# Stepwise mutation of a minibinder against an Aeromicrobium GIY-YIG domain-containing protein

The target was a GIY-YIG domain-containing protein from Aeromicrobium, possibly a single domain of it.

Target sequence: MLIGAYGTHWDRDVYEWNRVARRQLLGERYGEVVDFSAARGIYVLHRGPEIYYVGLTIEYGRMSGRLSDHAKPTSRHSGNWDAFSWFSFDGPGEHVDPPGFTEVDDDWDHYDLTIAGAAKGLEAILIEILAPSGNRRVEKHGDAERWDQVHTFDWSNKADRRPRG

Starting minibinder: SIVGTLVRTVKNEKHIIKIQVEEDEDGDLTITLYIRRLNEDGTYTYKKQLIGPEDNPDPEEISEEEFLKVN

This is the structural model for those sequences.
């Protein structure tokens, strides 16, 4: 399976995209919180029900940095999306950042892509995104797990980036 | 030059999306999404998007004819 973790239809307005400490992509699952900011993978920009843009991030920016590029006022994309989905090749790792969030494990090489594998992977991603929200199940996509967006964070304390509730 | 091509289709009531994956002679993959969207006024919008992290090309409006030719 190409995808290790994913999130769908996360709200854009949760983040201050021009500030690295204010754009951490925190996901929650069964009480565990993981920072997906450094994830490599595929992202989808939504404009209401429309798929506006689909991109890939591997080297520079990683997931949070690339989304930040699309959020900048100077980006021609900036006015055209209100939510995003992300699909990470990387799963949660063992490293923990200073406020205590687990980070993704980026030691894995994902370059064993065939034409059929890439097409099937994108098909599965797009099926998940296009599913009616009322029919989405908490189902594994192979070994991949869906993570919920953490909406609250205390930015007043530079050492405290955990969700408040 | 293109040496391999595969197209897969995903759809719901609002969208038809064709995923085209092409392989060149060096083994590099090019991935293009062809998207038809049903607008609120009952018309369709057709576009294509190259997927890539470094160039970030804008989506391009295309004709219905170009969309239908993708198989």
């Amino acid at each position: 399976m190409l995808i290790g973790a994913y999130g769908t239809h996360w709200d854009r307005d949760v983040y201050e995209w021009n500030r690295v400490a204010r754009r951490q992509l925190l996901g929650e699952r069964y009480g565990e919180v993981v920072d997906f900011s450094a994830a490599r993978g595929i992202y989808v920009l939504h404009r209401g029900p429309e798929i506006y843009y689909v991109g890939l991030t591997i080297e520079y920016g990683r997931m949070s940095g690339r989304l930040s590029d699309h959020a900048k006022p100077t980006s021609r994309h900036s006015g055209n999306w209100d939510a995003f989905s992300w699909f990470s090749f990387d799963g949660p790792g063992e490293h923990v950042d200073p406020p205590g969030f687990t980070e993704v494990d980026d030691d894995w090489d994902h370059y064993d892509l065939t034409i059929a594998g890439a097409a099937k992977g994108l098909e599965a991603i797009l099926i998940e995104i296009l599913a009616p929200s009322g029919n989405r199940r908490v189902e594994k996509h192979g070994d991949a797990e869906r993570w919920d967006q953490v909406h609250t964070f205390d930015w007043s304390n530079k050492a405290d980036r955990r969700p408040r509730g | 030059s293109i040496v391999g091509t595969l197209v897969r289709t995903v759809k719901n009531e609002k969208h038809i999306i064709k995923i085209q994956v092409e392989e060149d002679e060096d083994g590099d993959l090019t991935i293009t999404l062809y998207i038809r969207r049903l607008n609120e006024d009952g018309t369709y919008t057709y576009k294509k998007q190259l997927i890539g992290p470094e160039d970030n090309p804008d989506p391009e409006e295309i004709s219905e004819e170009e969309f239908l030719k993708v198989n």

All structures and outcomes described here were computed, and none was measured in an experiment.

## 1. p.Val10Gln

The mutation p.Val10Gln, in the binder's first strand, left predicted binding essentially unchanged, and the starting design remained the baseline. Valine had lain against Glu123, Leu126, Ile127 and Leu130 on a target helix. Glutamine lost Leu130 but hydrogen-bonded to Glu123, while binder Ile17 reached Leu130, so gains and losses may have balanced.

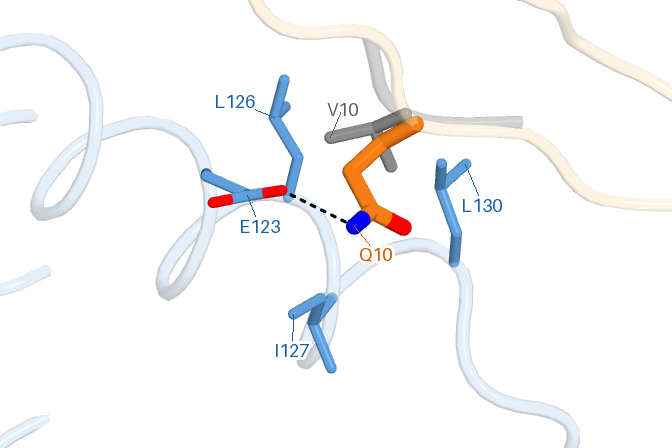
Close-up of p.Val10Gln with target Glu123, Leu126, Ile127 and Leu130, showing the old side chain in gray, the new one in orange and target residues in blue. In every panel, a dashed line is a polar contact in that particular model; the text follows the consensus of the predictions, so the two can differ.

## 2. p.Arg8Ala

Predicted binding was about the same after p.Arg8Ala, also in the first strand, and the baseline stood. Arginine had touched target Ala119 and formed a salt bridge with Glu123, whereas alanine made no lasting contact. The bridge apparently contributed little, as is common for ion pairs that compete with water.

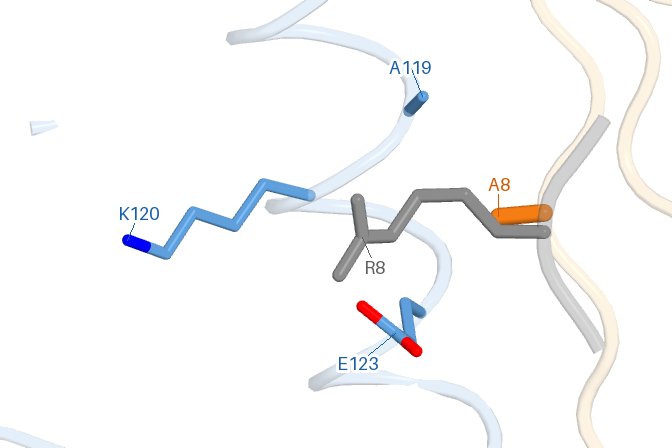
Close-up of p.Arg8Ala with target Ala119, Lys120 and Glu123.

## 3. p.Gln49Pro

With p.Gln49Pro in its fourth strand, the binder was predicted to bind worse, and the mutation was dropped. Glutamine had rested on Tyr53 in a target strand, but the variant could not be placed reliably. Proline lacks a backbone amide hydrogen and may have distorted the binder's strand.

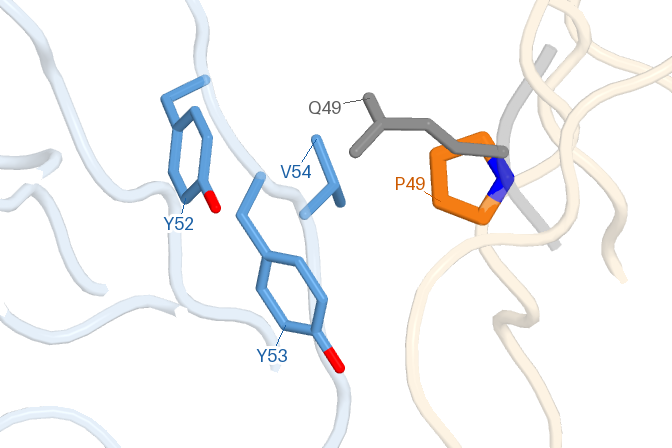
Close-up of p.Gln49Pro with target Tyr52, Tyr53 and Val54.

## 4. p.Leu33His

The third-strand mutation p.Leu33His greatly reduced predicted binding and was discarded. Leucine had packed against target Val54, and with histidine no dependable binding arrangement emerged. A rigid, polar ring was probably a poor partner for this nonpolar surface.

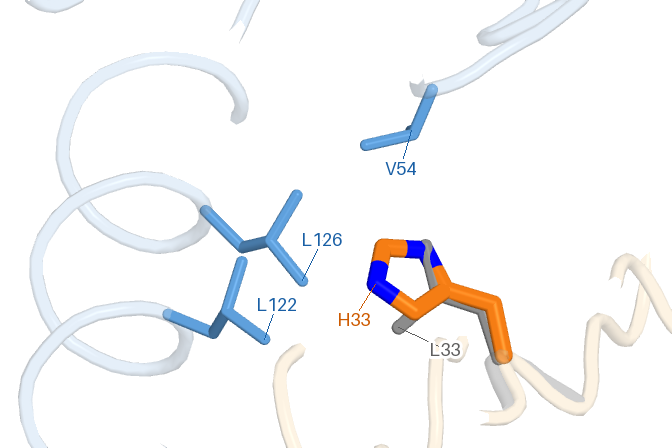
Close-up of p.Leu33His, overlaid on the baseline's pose, with target Val54, Leu122 and Leu126.

## 5. p.Gln49Asn

Predicted binding improved with p.Gln49Asn, which became the baseline. Where glutamine had leaned on target Tyr53, asparagine lay against Val54 and hydrogen-bonded to its backbone. The shorter side chain seemed to hold its amide at a suitable distance from the target strand. Elsewhere, binder Leu33 reached target Leu126, and binder Asp58 traded packing on target Arg76 for a hydrogen bond to His77.

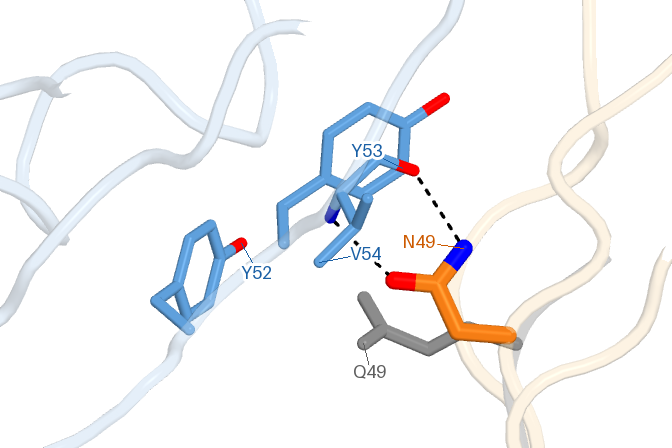
Close-up of p.Gln49Asn with target Tyr52, Tyr53 and Val54.

## 6. p.Arg8Glu

The charge reversal p.Arg8Glu was predicted to bind better and was carried forward alongside Asn49. Arginine had contacted target Ala119, Lys120 and Glu123, forming a salt bridge with the last. Glutamate retained only the Ala119 packing and sat near the like charge of Glu123. These contacts did not explain the gain, although removing a positive charge near Lys120 may have helped.

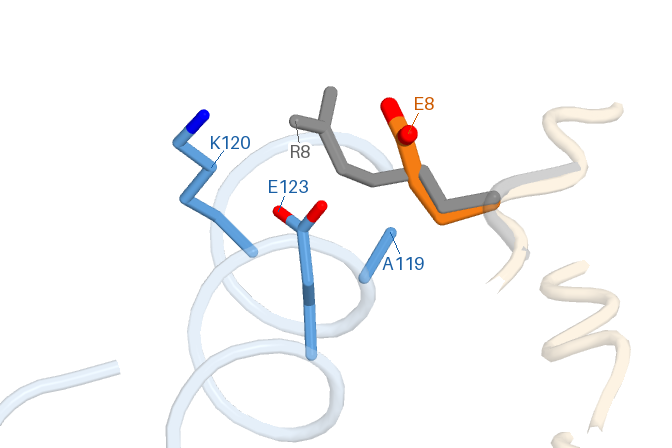
Close-up of p.Arg8Glu with target Ala119, Lys120 and Glu123.

## 7. p.Ile17Lys

In the second strand, p.Ile17Lys caused a large fall in predicted binding, leaving the baseline as it was. Isoleucine had met target Leu126, whereas the lysine variant had no convincing position on the target. Burying a charge against leucine would be costly, and losing a β-branched residue may also have weakened the binder's sheet.

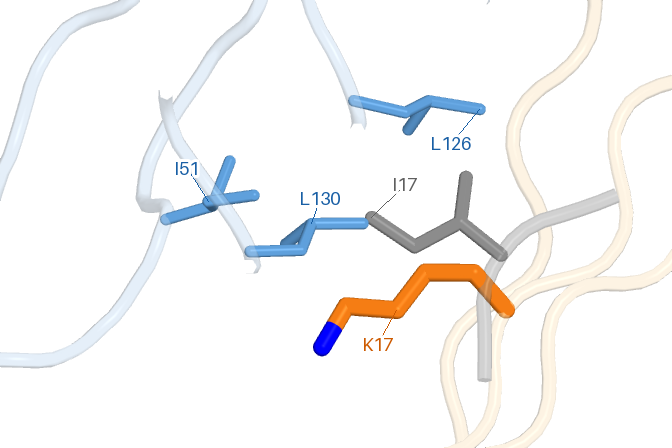
Close-up of p.Ile17Lys with target Ile51, Leu126 and Leu130.

## 8. p.Glu8Ser

The mutation p.Glu8Ser made no appreciable difference to predicted binding, so Glu8 stayed. Serine replaced the packing on target Ala119 and the like-charge approach to Glu123 with a hydrogen bond to Glu123, while binder Leu6 and Ile51 lost some packing on the helix. The negative charge therefore did not appear essential.

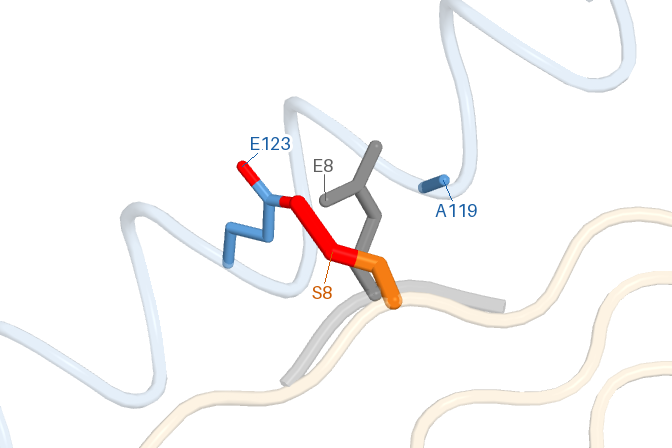
Close-up of p.Glu8Ser with target Ala119 and Glu123.

## 9. p.Asn49Glu

The p.Asn49Glu variant was predicted to bind worse, and asparagine was retained. Glutamate preserved the packing and backbone hydrogen bond with target Val54 and also touched Tyr53, but binder Leu33 lost target Leu126. The hydrogen bond alone was evidently insufficient. Because glutamine had also done less well than asparagine, extra length was a plausible cause, perhaps compounded by charge.

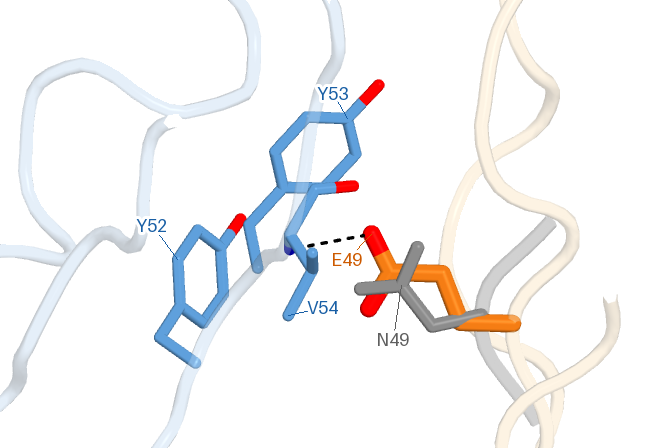
Close-up of p.Asn49Glu with target Tyr52, Tyr53 and Val54.

## 10. p.Ile51Tyr

Predicted binding was much reduced by p.Ile51Tyr, in the loop after the fourth strand, and the baseline was kept. The binder's isoleucine had fitted between Val54 and Gly55 of the target strand and Leu122 of the helix. With tyrosine the complex could not be modelled with confidence, suggesting that the ring was too bulky for this space.

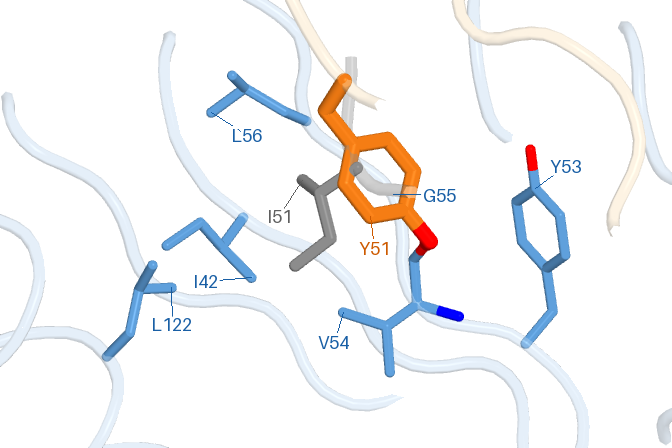
Close-up of binder p.Ile51Tyr with target Ile42, Tyr53, Val54, Gly55, Leu56 and Leu122.

## 11. p.Asn56Gln

Further along that loop, p.Asn56Gln improved predicted binding and joined Glu8 and Asn49 in the baseline. Both asparagine and glutamine merely grazed target Tyr53. Glutamine offered the same amide with a longer reach, but the contacts at this step did not account for the improvement.

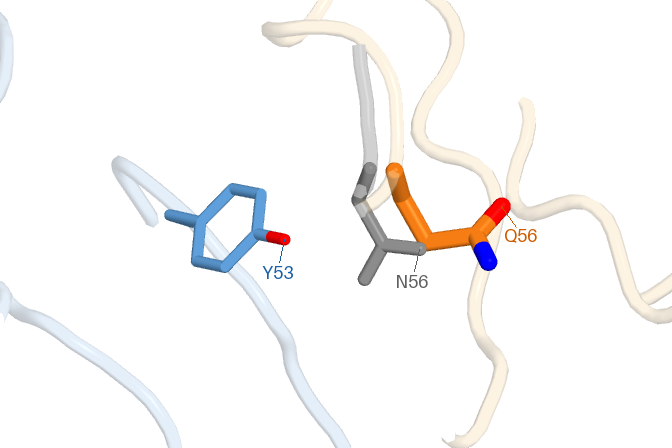
Close-up of p.Asn56Gln with target Tyr53.

## 12. p.Lys11Leu

The first-strand mutation p.Lys11Leu was predicted to bind far worse and was not adopted. Lysine had scarcely reached target Leu130, whereas leucine packed against Leu126, Ile127 and Leu130. However, binder Thr9 now engaged target Glu123, and binder Leu6 lost target Ile115 and Ala119. Since neighbouring strand residues point to opposite faces, the new leucine may have pulled the strand out of its favorable alignment.

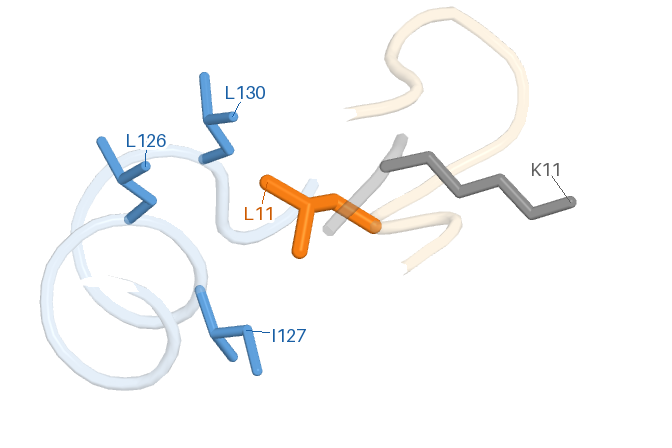
Close-up of p.Lys11Leu with target Leu126, Ile127 and Leu130.

## 13. p.Leu6Ile

Predicted binding was effectively unchanged by p.Leu6Ile, near the start of the first strand, and Leu6 remained. Both isomers covered target Ile115, Ala116 and Ala119, while binder Leu29 took over from binder Glu23 in touching Ile115. This end of the helix seemed to accept either aliphatic shape.

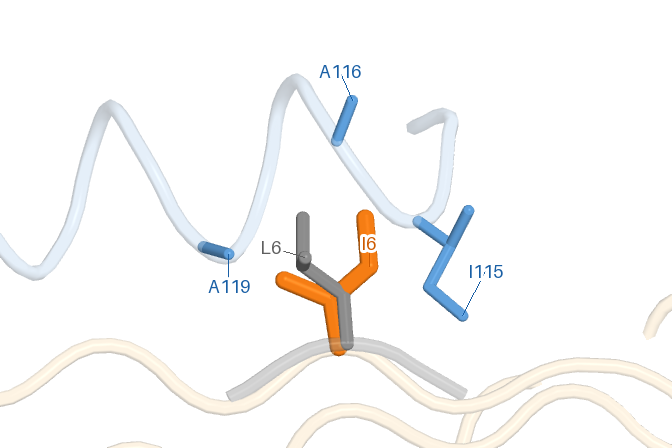
Close-up of p.Leu6Ile with target Ile115, Ala116 and Ala119.

## 14. p.Asn12Ser

With p.Asn12Ser, in the loop after the first strand, the design was predicted to bind better and became the baseline. Serine still touched target Leu130 but gave up asparagine's hydrogen bond to its backbone. Far from the mutation, binder Glu54 gained packing on target Thr57 and hydrogen bonds to the backbone of Ile58 and Glu59, although binder Leu33 lost target Leu126. The benefit may have been indirect, arising from a small shift in how the binder sat.

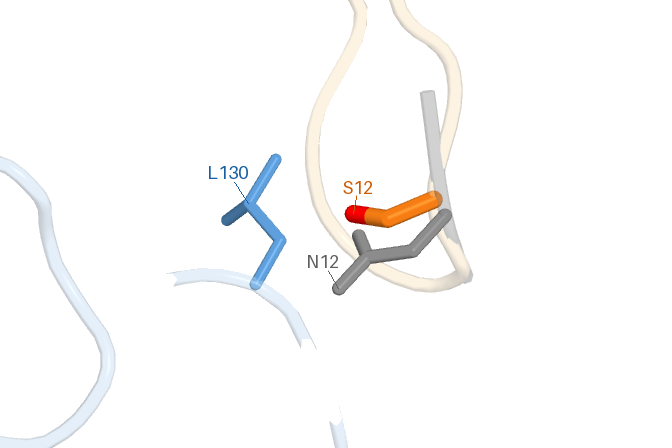
Close-up of p.Asn12Ser with target Leu130.

## 15. p.Ile51Thr

A large loss of predicted binding followed p.Ile51Thr, so the binder kept its isoleucine. That residue had spanned target Val54 and Leu122, while threonine touched Val54 and Gly55 without reaching Leu122. Binder Ile31 also lost Leu122, and binder Lys47 lost its bond to the backbone of target Tyr52; new contacts elsewhere did not compensate. Together with the tyrosine result, this suggested a need for a nonpolar side chain of intermediate size.

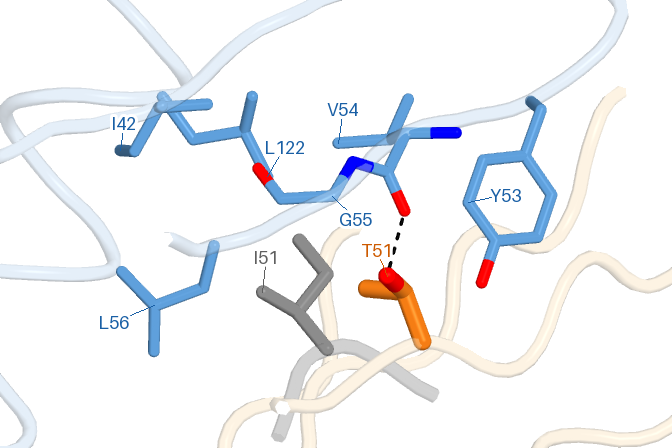
Close-up of binder p.Ile51Thr with target Ile42, Tyr53, Val54, Gly55, Leu56 and Leu122.

## 16. p.Leu33Phe

The p.Leu33Phe variant was predicted to bind much worse and was set aside. Phenylalanine extended leucine's contact with target Val54 to Leu122 and Leu126. Meanwhile, binder Ile51 lost target Leu122, Val10 lost target Ile127, and Glu54 lost target Thr57. The ring probably crowded its neighbours, which would make shape, as well as polarity, a likely problem with histidine earlier.

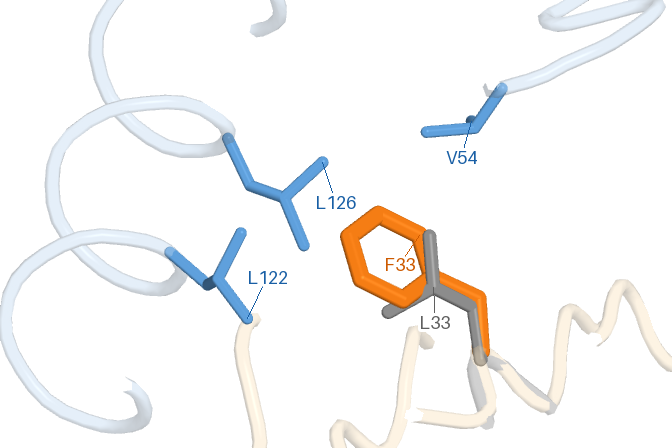
Close-up of p.Leu33Phe with target Val54, Leu122 and Leu126.

## 17. p.Ile35Val

Shortening a third-strand side chain through p.Ile35Val reduced predicted binding, and the baseline was unaltered. Isoleucine had only brushed target Ile51, and valine made no persistent contact. Binder Glu54 also lost its contacts with target Thr57 and Glu59. The missing methyl group may have supported packing within the binder, since the direct contact seemed too slight to explain the result.

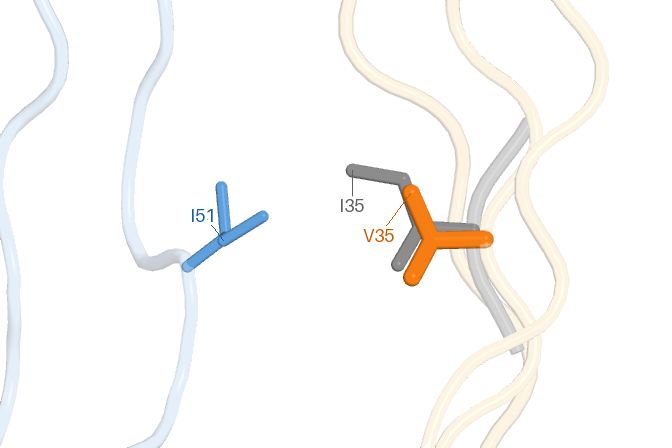
Close-up of p.Ile35Val with target Ile51.

## 18. p.Leu33Met

Predicted binding fell with p.Leu33Met, though less steeply than with histidine or phenylalanine, and leucine was kept. Methionine maintained the contact with target Val54 and added Leu126, but binder Val10 again lost target Ile127. A flexible chain was perhaps easier to accommodate than a ring, yet still fitted less well than compact, branched leucine.

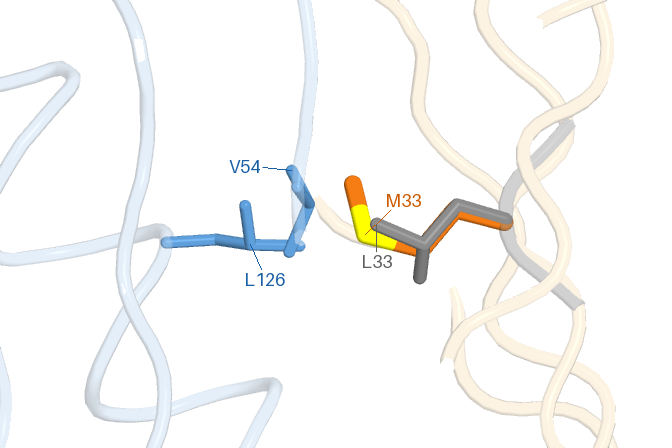
Close-up of p.Leu33Met with target Val54 and Leu126.

## 19. p.Gln56Asn

The reversion p.Gln56Asn was predicted to bind worse, so Gln56 was retained. In the baseline containing Ser12, glutamine packed against target Tyr53 and hydrogen-bonded both to it and to the Val54 backbone. Asparagine only skimmed Tyr53, and binder Glu54 lost its contacts with target Thr57 and Arg66, despite a new salt bridge from binder Asp55 to Arg66. This agreed with step 11 and suggested that glutamine's extra reach mattered.

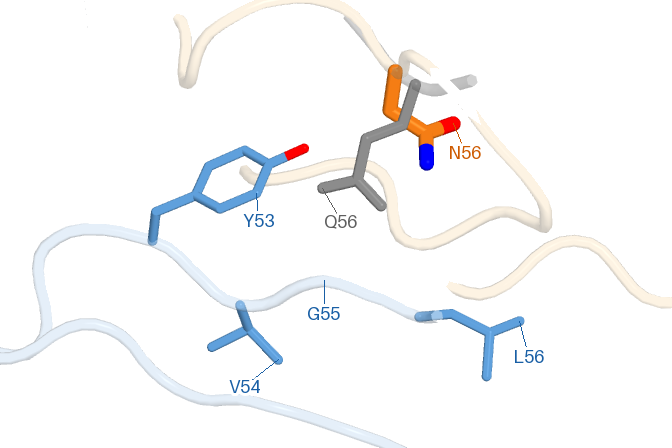
Close-up of p.Gln56Asn with target Tyr53, Val54, Gly55 and Leu56.

## The resulting design and the target's preferences

The best design was p.Arg8Glu/p.Asn12Ser/p.Gln49Asn/p.Asn56Gln. It was predicted to bind far better than the starting design, and its interface was modelled with confidence.

Final sequence: SIVGTLVETVKSEKHIIKIQVEEDEDGDLTITLYIRRLNEDGTYTYKKNLIGPEDQPDPEEISEEEFLKVN

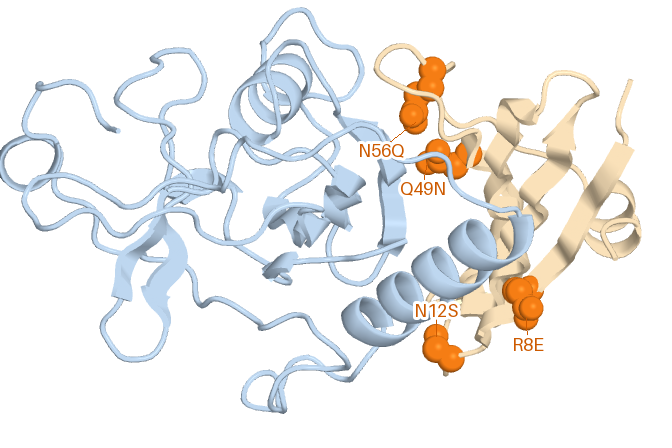
The whole final complex, with the target in pale blue, the binder in pale orange and side chains that differ from the start as orange spheres.

The predictions favored aliphatic side chains along the target helix from Ile115 to Leu130, supplied by binder Leu6, Val10, Ile17, Ile19, Val21 and Ile31, of which the last three were not varied. Position 6 also accepted isoleucine and position 10 glutamine, but position 17 did not tolerate lysine. Fit appeared especially strict around target Val54 and Leu122, where binder Leu33 and Ile51 outperformed every replacement tried.

Along the target strand, the predictions favored neutral amides of matched length: asparagine at binder position 49 for the Val54 backbone, and glutamine at 56 for Tyr53 and Val54. Binder Arg37 and Lys47 paired with target Glu50, Asp58 with target Arg76 and His77, and Glu54 with the backbone of target Ile58 and Glu59, although none of these was mutated. Serine was preferred to asparagine at binder position 12. At position 8, glutamate, which bridged to target Lys120 in the final model, was preferred to arginine, and serine did about as well.

The changes to avoid in the binder, on these predictions, were rings at 33 or 51, methionine at 33, threonine at 51, lysine at 17, proline or glutamate at 49, shortening at 35 or 56, and leucine at 11. Added hydrophobic contact was repeatedly unhelpful when it came at the expense of packing already in place.